Mutations in a nanobody directed at a DUF7768 domain-containing protein

The target was a DUF7768 domain-containing protein from [Ochrobactrum] quorumnocens.

Target sequence: MDGYTILQERCNDNEQPLVIIETPYSGDVEANTAYARVGLLDSLRRGEAPIVSHLLHTQVLDNMRPDERSLGIKAGLAWYQAATKCVVYTDRGISGGTERGIDRAEQHGVAIECRWLEKNAWLAGENSEQH

Starting nanobody, numbered sequentially along the chain rather than by an antibody scheme: EVQLVESGGGLVQAGESLRLSCAASGSIKRILVMGWYRQPPGKQREGVAAIQLNGDTVYAESVKGRFAISKANAKNTVYLQMNSLRPEDTAVYYCKVLAGPRTYWGQGTQVTVSS

Predicted complex (target, then binder):
Amino acid sequence: MDGYTILQERCNDNEQPLVIIETPYSGDVEANTAYARVGLLDSLRRGEAPIVSHLLHTQVLDNMRPDERSLGIKAGLAWYQAATKCVVYTDRGISGGTERGIDRAEQHGVAIECRWLEKNAWLAGENSEQH
Amino acid sequence: EVQLVESGGGLVQAGESLRLSCAASGSIKRILVMGWYRQPPGKQREGVAAIQLNGDTVYAESVKGRFAISKANAKNTVYLQMNSLRPEDTAVYYCKVLAGPRTYWGQGTQVTVSS
């Protein structure tokens, strides 16, 4: 019996790492929400405990009101105080919200991991001009 | 700030190979994605290939099987091996790097493939 067995048990006890999922929201909200739900499912299937802030906060906050948008952004970023990982799904490009999330993750020393759900979409996304 | 220096472009005949390099220097943060884009004459810039932090790769359909992307993490350098070149591969090739919260572009290197 050795430290290898102990490390395996600790990994199992910690299989629900708290992760923050970064995906776009604004723009084509319907398509971005569908994409975020696929990312959420991908994270859950990996044994993670994901938070996708815009899937939650827009249920109760009006993103068209500046104070409510600000409240949602602030609350979403606060999770980086406790998160073990920042997970960026990069297929649809990098949004301003994603950049804020990465900045906050770096400020807290939170590890960043990139994933593709639909690989060719990432290449195509960079060909469209931002509006 | 991060600076990108591309090299390896030039004039070649159809069927030949080239290897492009892009070295990142300066105040380098965690590199999330490194990739290559190209702008053919008179056309929009298009994605060619990318490699992410974990080593996973993606390729445009038009280059699959002919081009290979790789990286050398110790040198913060991404490579594009371009084999079986065709005249339609003629373009300015740009390195693109997502480092921390910022996206950086190289100045571009010309690749010309004569028929």
């Amino acid at each position: 019996m050795d430290g290898y067995t102990i490390l395996q048990e600790r990994c199992n006890d910690n299989e629900q790492p708290l992760v923050i999922i970064e995906t776009p929201y604004s723009g084509d909200v319907e398509a971005n929400t569908a994409y975020a739900r696929v990312g959420l499912l991908d994270s859950l299937r990996r044994g993670e405990a994901p938070i996708v802030s815009h899937l939650l906060h827009t249920q109760v906050l009006d993103n068209m009101r500046p104070d409510e948008r600000s409240l949602g952004i602030k609350a979403g970023l606060a999770w980086y105080q406790a998160a073990t990982k920042c997970v960026v799904y990069t297929d649809r490009g990098i949004s301003g919200g994603t950049e804020r999330g990465i900045d906050r993750a770096e400020q807290h020393g939170v590890a960043i991991e990139c994933r593709w759900l639909e690989k060719n979409a990432w290449l195509a996304g960079e060909n469209s001009e931002q509006h | 700030e991060v600076q990108l220096v591309e090299s390896g472009g030039g004039l070649v005949q159809a069927g030949e190979s080239l290897r492009l390099s892009c070295a990142a220097s300066g105040s380098i943060k965690r590199i999330l994605v490194m990739g290559w884009y190209r702008q053919p004459p008179g056309k929009q810039r298009e994605g060619v290939a990318a490699i992410q932090l974990n080593g996973d790769t993606v390729y445009a359909e038009s280059v699959k099987g002919r081009f290979a992307i790789s990286k050398a993490n110790a040198k913060n350098t991404v490579y594009l091996q371009m084999n079986s070149l065709r005249p339609e591969d003629t373009a300015v090739y740009y390195c693109k790097v997502l480092a921390g919260p910022r996206t950086y572009w190289g100045q571009g290197t010309q690749v010309t493939v004569s028929s």

All structures and outcomes described here were computed, with each comparison resting on a predicted interface and none on an assay.

1. The Q52N variant was predicted to engage the target more strongly than the starting design and became the template, the best design so far. In CDR2, Gln52 had touched target Cys114 and Trp116 and hydrogen-bonded to the Arg115 backbone; Asn52 kept only Trp116. However, binder Asn54 gained a hydrogen bond to the Cys114 backbone, binder Val33 reached Trp116, and binder Lys29 formed a salt bridge with target Asp103. The shorter amide may have let both loops settle closer.

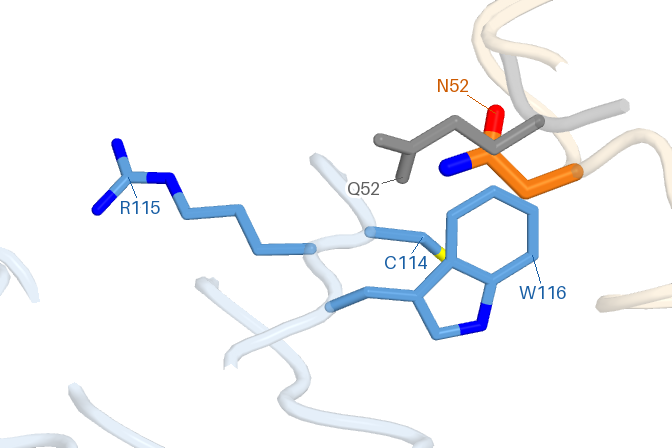
Q52N beside target Cys114, Arg115 and Trp116, with the old side chain gray, the new one orange and target residues blue. Each close-up shows one of several predicted models, with close polar atoms joined by dashes; a bond that most other predictions lack is treated as absent in the text.

2. After A50W and N54L in CDR2, predicted affinity was far lower, and the template stood. Ala50 had lain against target Trp116, while Asn54 had touched target Glu113 and bonded to the Cys114 backbone. The variant could not be placed reliably. Crowding by tryptophan or loss of the polar amide could each have been responsible.

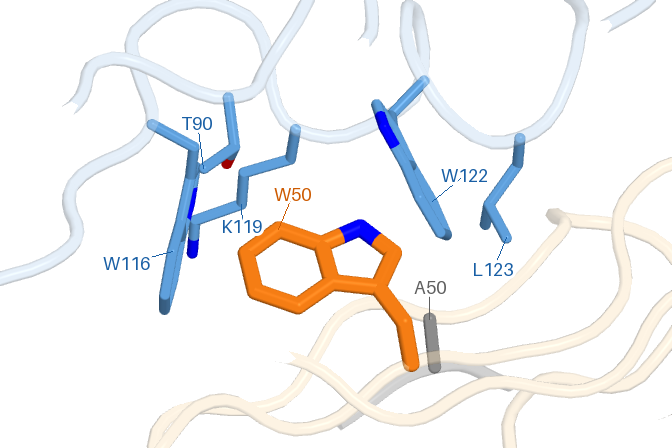
A50W with target Thr90, Trp116, Lys119, Trp122 and Leu123.

3. As for V33F in CDR1, the binder ended up with far worse predicted binding, and the mutation was dropped. Val33 had nestled against target Trp116 and Trp122, but the variant had no dependable bound arrangement. Although aromatic rings often pair well, this space probably could not accommodate a rigid phenyl group.

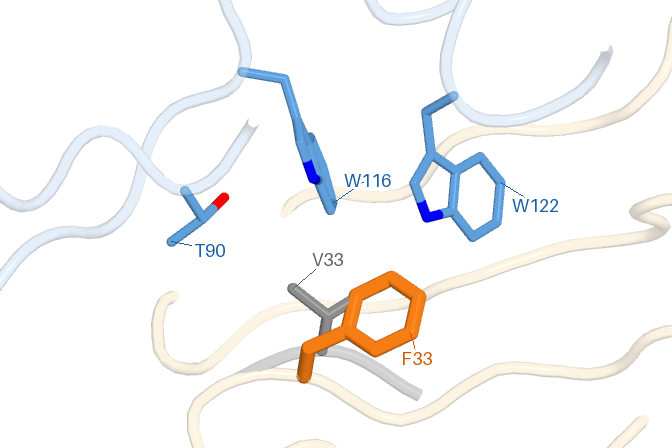
V33F with target Thr90, Trp116 and Trp122.

4. The variant with A50L and V58N in CDR2 was expected to bind as well as the template, which was retained. Leu50 added target Trp122 to the Trp116 contact of alanine, while Asn58 kept target Trp116 and Lys119 but lost Leu123. Binder Val33, Tyr37 and Lys96 all lost contact with Trp122, and Val33 gained target Thr90. These gains and losses may have cancelled.

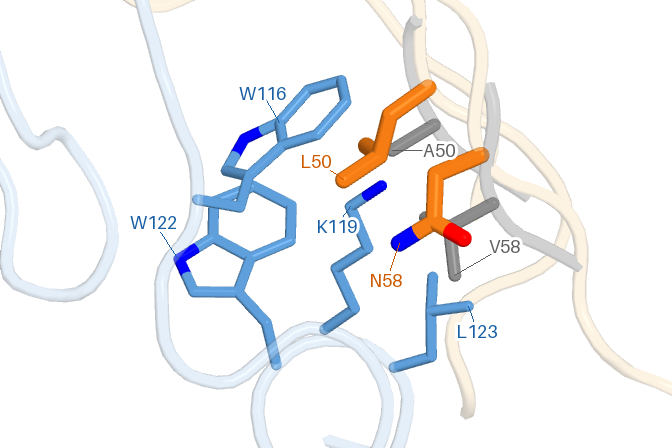
V58N and A50L with target Trp116, Lys119, Trp122 and Leu123.

5. When N54S and G100D were introduced, predicted affinity held, and neither was adopted. Ser54 preserved the hydrogen bond to the target Cys114 backbone but no longer touched Glu113, suggesting that a small polar group sufficed. In CDR3, Asp100 made firmer contact than glycine with target Ile94, a benefit perhaps offset by its negative charge near target Glu99.

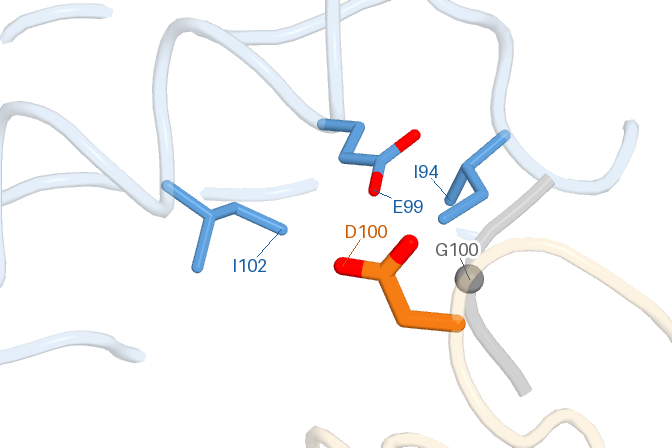
G100D with target Ile94, Glu99 and Ile102.

6. The L98F variant was modelled as engaging the target less strongly than the template and was set aside. In CDR3, Leu98 had rested against target Thr90 and Trp122. Phenylalanine retained Trp122 but exchanged Thr90 for Gly93 and Ile94. The branched aliphatic side chain apparently fitted these loops better than a broad, flat ring.

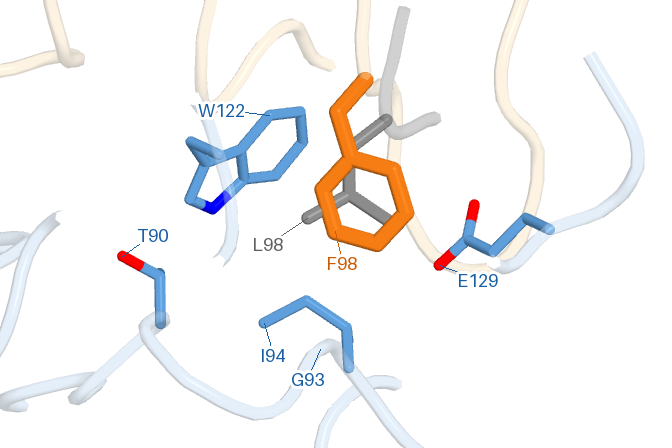
L98F with target Thr90, Gly93, Ile94, Trp122 and Glu129.

7. After G100S and R102G in CDR3, predicted affinity was higher, and both entered the template. Gly100 had only grazed target Ile94 and Glu99, and serine added an equally faint contact with target Ile102. Neither arginine nor glycine at binder position 102 touched the target consistently. The contacts did not explain the gain, which may have reflected altered loop conformation.

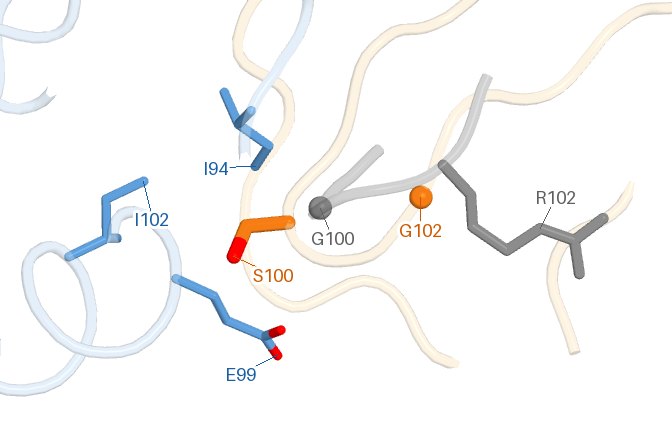
G100S and R102G with target Ile94, Glu99 and Ile102.

8. With V33K and K96H, the binder ended up far worse in predicted binding, so the template was unchanged. Val33 had contacted target Thr90, Trp116 and Trp122, whereas Lys33 kept only Trp116. In CDR3, His96 lost lysine's contact with Trp122 and its salt bridge to target Glu126. Binder Gly47 and Val58 also parted from target Leu123, although Val58 gained Trp122. A positive charge in a confined site and the broken ion pair were both plausible costs.

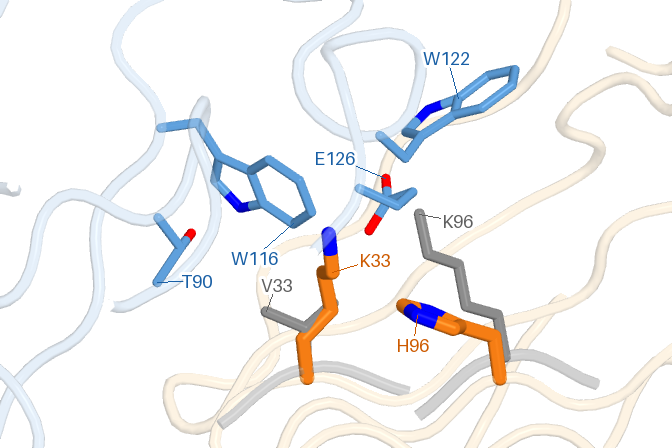
V33K and K96H with target Thr90, Trp116, Trp122 and Glu126.

9. The variant with R30I and V58K was expected to bind more tightly than the template and replaced it. In CDR1, Ile30 traded arginine's salt bridge to target Glu106 and contact with Ile112 for hydrophobic contact with Ile102. Lys58 lay along target Trp116 and Trp122, where valine had met Trp116, Lys119 and Leu123. Binder Val33 lost Trp122, and binder Gly47 lost its backbone bond to Leu123. Lysine's long methylene chain may have suited the indole rings, but neither mutation was tested alone.

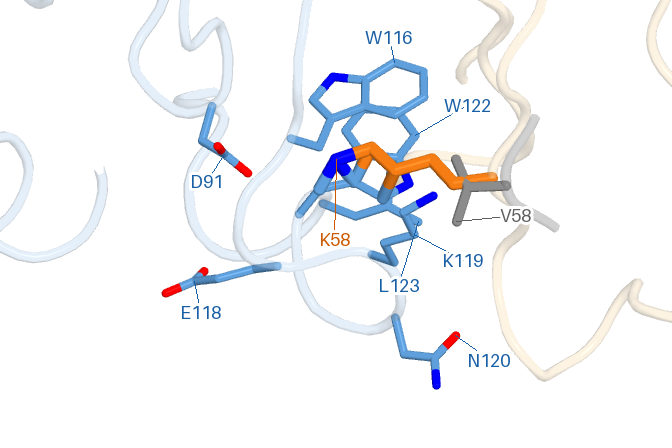
V58K with target Asp91, Trp116, Glu118, Lys119, Asn120, Trp122 and Leu123.

10. When N54R and P101S were introduced, predicted affinity fell sharply, and the pair was discarded. Arg54 formed a salt bridge with target Glu113 but lost the hydrogen bond to the Cys114 backbone. In CDR3, Ser101 remained peripheral like proline, skimming target Glu99 and now Ile94, while binder Ser100 closed on target Ile102. An exposed ion pair was probably a poor substitute for the backbone bond.

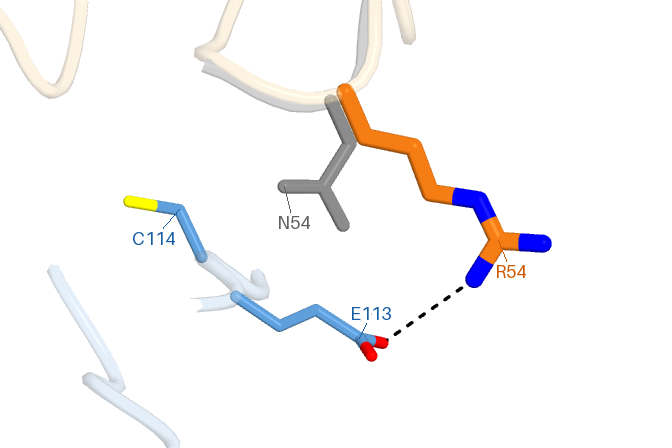
N54R with target Glu113 and Cys114.

11. The variant with L32F and G102Y was predicted to engage the target less strongly than the template and was not kept. In CDR1, Leu32 had sat among target Ile94, Ile102 and Cys114, and phenylalanine additionally reached Val88 and Thr90. Tyr102 met target His131, where glycine had only brushed Glu99, and binder Lys29 gained a salt bridge to Glu99. These added contacts did not account for the decline; an overfilled pocket or an altered CDR3 might have.

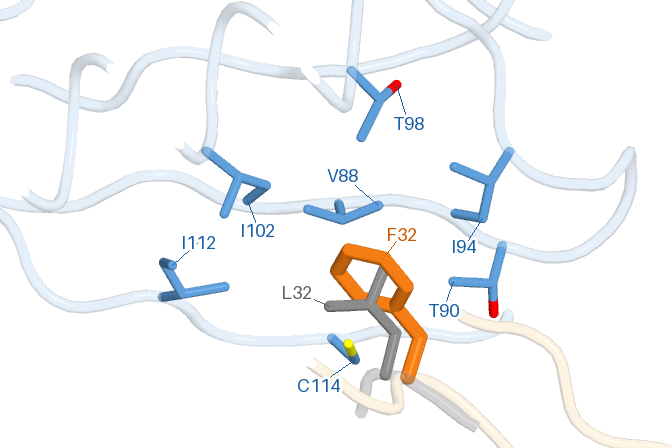
L32F with target Val88, Thr90, Ile94, Thr98, Ile102, Ile112 and Cys114.

12. After L53I in CDR2, predicted affinity was about the same, and leucine was retained. Leu53 had covered Ile112 and Cys114 on a target strand, while isoleucine touched only Cys114. The position seemed to tolerate different branching in a hydrophobic side chain of the same size.

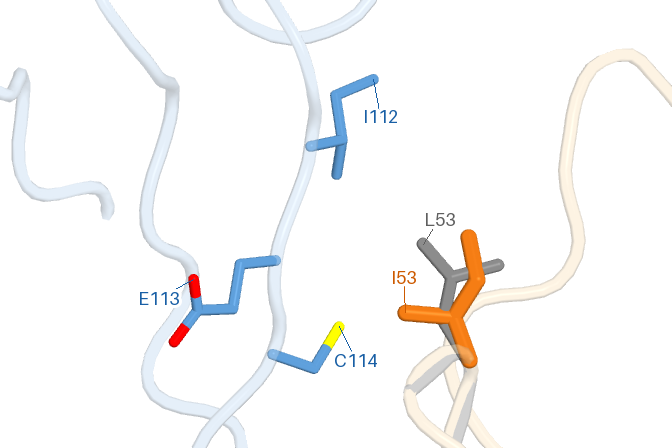
L53I with target Ile112, Glu113 and Cys114.

13. As for L53N with N54E, predicted binding ended up far worse, and the template stood. Asn53 still touched target Cys114 and hydrogen-bonded to the Ile112 and Cys114 backbones, but gave up leucine's hydrophobic cover. Glu54 lost the bond to Cys114 and brought a like charge beside target Glu113. Elsewhere, binder Asp56 gained target Trp116 and binder Leu98 lost target Gly93. Repulsion and reduced nonpolar burial may have outweighed the new bonds.

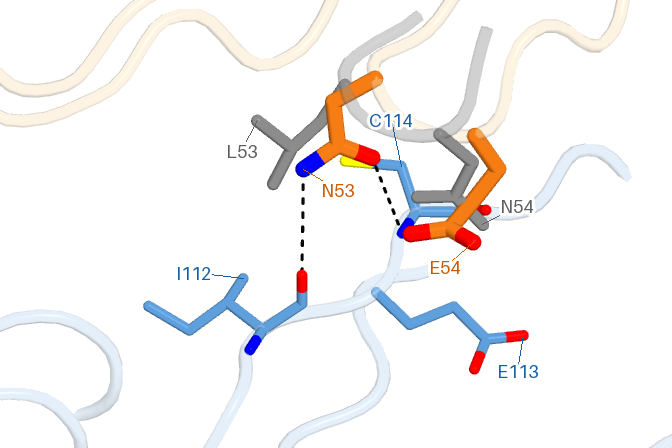
L53N and N54E with target Ile112, Glu113 and Cys114.

14. The P101A variant was expected to bind as well as the template and was not adopted. Alanine, like proline, scarcely reached target Glu99, although binder Ser100 again settled against target Ile102. The proline ring therefore appeared dispensable at this edge of the interface.

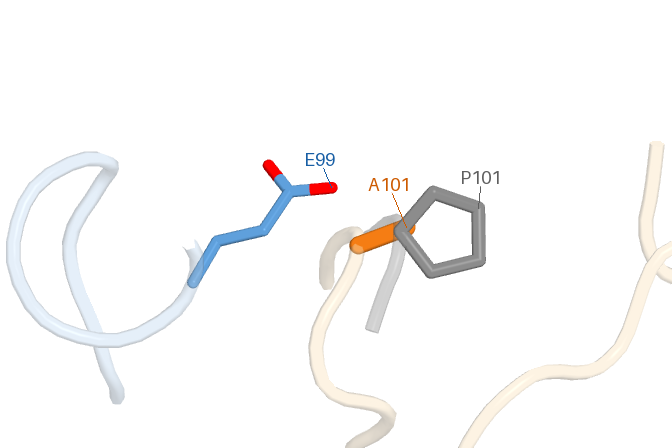
P101A with target Glu99.

15. When I30K was introduced, predicted affinity held, and isoleucine stayed in the template. Lysine exchanged the hydrophobic contact with target Ile102 for a salt bridge with Glu106 on the same helix, and binder Lys58 gained a hydrogen bond to the target Glu118 backbone. Nonpolar and charged contacts with this helix seemed roughly interchangeable.

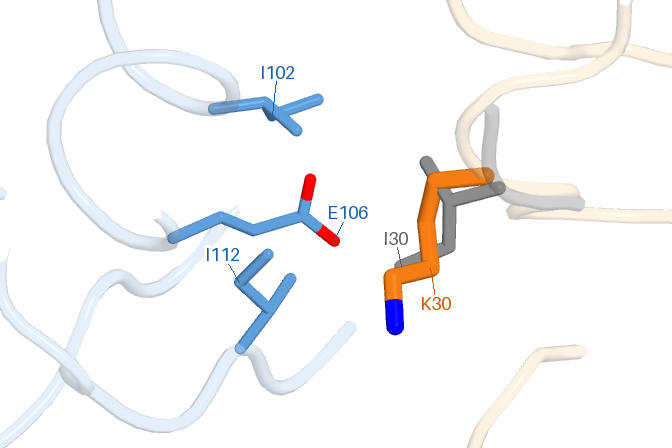
I30K with target Ile102, Glu106 and Ile112.

16. The variant with V33E and P101S was predicted to engage the target more strongly than the template and succeeded it. Val33 had simply rested against target Thr90 and Trp116; glutamate kept the Trp116 contact and hydrogen-bonded to both. Ser101 remained marginal near target Glu99. Binder Asn54, Ser100 and Trp105 gained contacts with target Cys114, Ile102 and Glu126, respectively, while binder Leu98 lost Gly93. A carboxylate can accept bonds from hydroxyl and indole groups, making Glu33 the likelier contributor, although it was not tested alone.

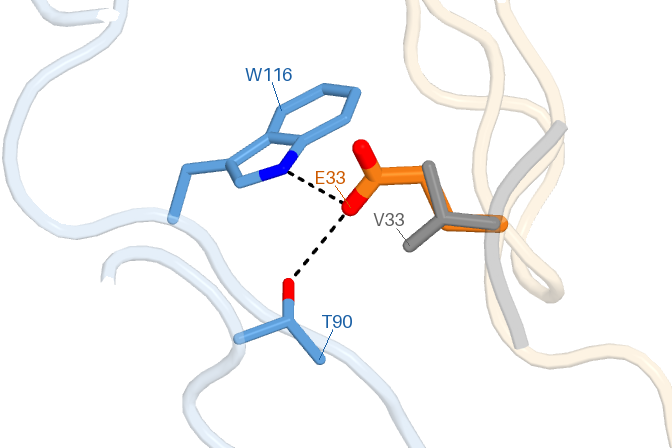
V33E with target Thr90 and Trp116.

17. After E33I and K58V, predicted affinity was lower, and both were rejected. Ile33 touched target Thr90 and Trp116 without hydrogen-bonding to them. Val58 kept target Trp116 and Lys119 but lost lysine's contact with Trp122 and its bond to the Ala121 backbone. Binder Tyr37 gained a bond to the Trp122 backbone, while binder Asn54 lost its close fit against target Cys114. Nonpolar contact alone apparently could not replace the polar interactions of the pair.

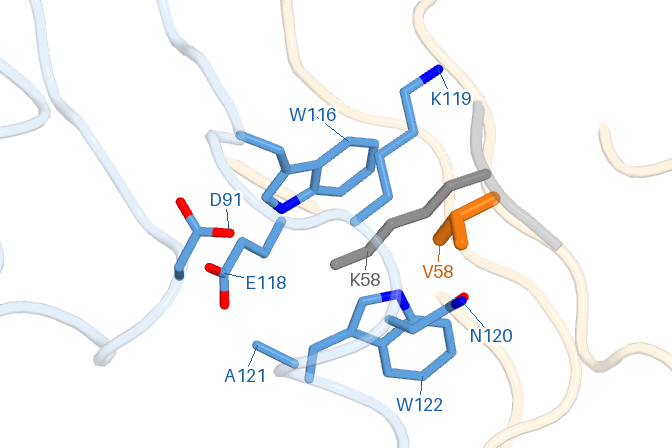
K58V with target Asp91, Trp116, Glu118, Lys119, Asn120, Ala121 and Trp122.

The best design was that of round 16, which carried R30I, V33E, Q52N, V58K, G100S, P101S and R102G. Its interface was modelled with confidence, and it was predicted to bind far better than the starting nanobody.

Final sequence: EVQLVESGGGLVQAGESLRLSCAASGSIKIILEMGWYRQPPGKQREGVAAINLNGDTKYAESVKGRFAISKANAKNTVYLQMNSLRPEDTAVYYCKVLASSGTYWGQGTQVTVSS

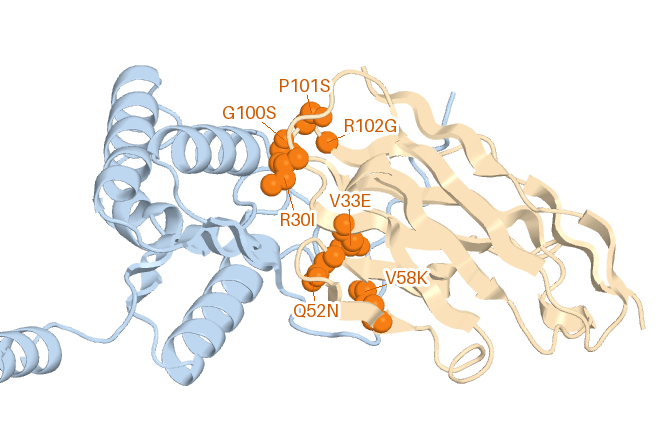
The final complex, with the target pale blue, the binder pale orange and side chains that differ from the start as orange spheres.

Overall, the predictions favored a binder that fitted closely around target Trp116 and Trp122 and along the strand bearing Cys114. Around the tryptophans, the preferred binder residues were a hydrogen-bond-accepting glutamate at 33, a modest side chain at 50, the short amide of asparagine at 52 and a long lysine at 58, supported by framework Tyr37. Along the strand, the models favored an aliphatic residue at binder position 53 and a small polar one at 54, able to bond to the Cys114 backbone. Binder leucines at 32 and 98 covered the patch around target Thr90, Ile94 and Ile102, and binder Lys29 paired with target Asp103. Binder positions 30 and 101 were more permissive.

The predictions disfavored phenylalanine at binder positions 33 and 98. With less certainty, because the mutations came in pairs, they also argued against aromatic bulk at 32, 50 and 102, lysine at 33, replacing Lys96, and leucine or long charged side chains at 54. Additional contacts were no guarantee of better predicted binding when they came at the expense of fit or of the bond from position 54 to the target backbone.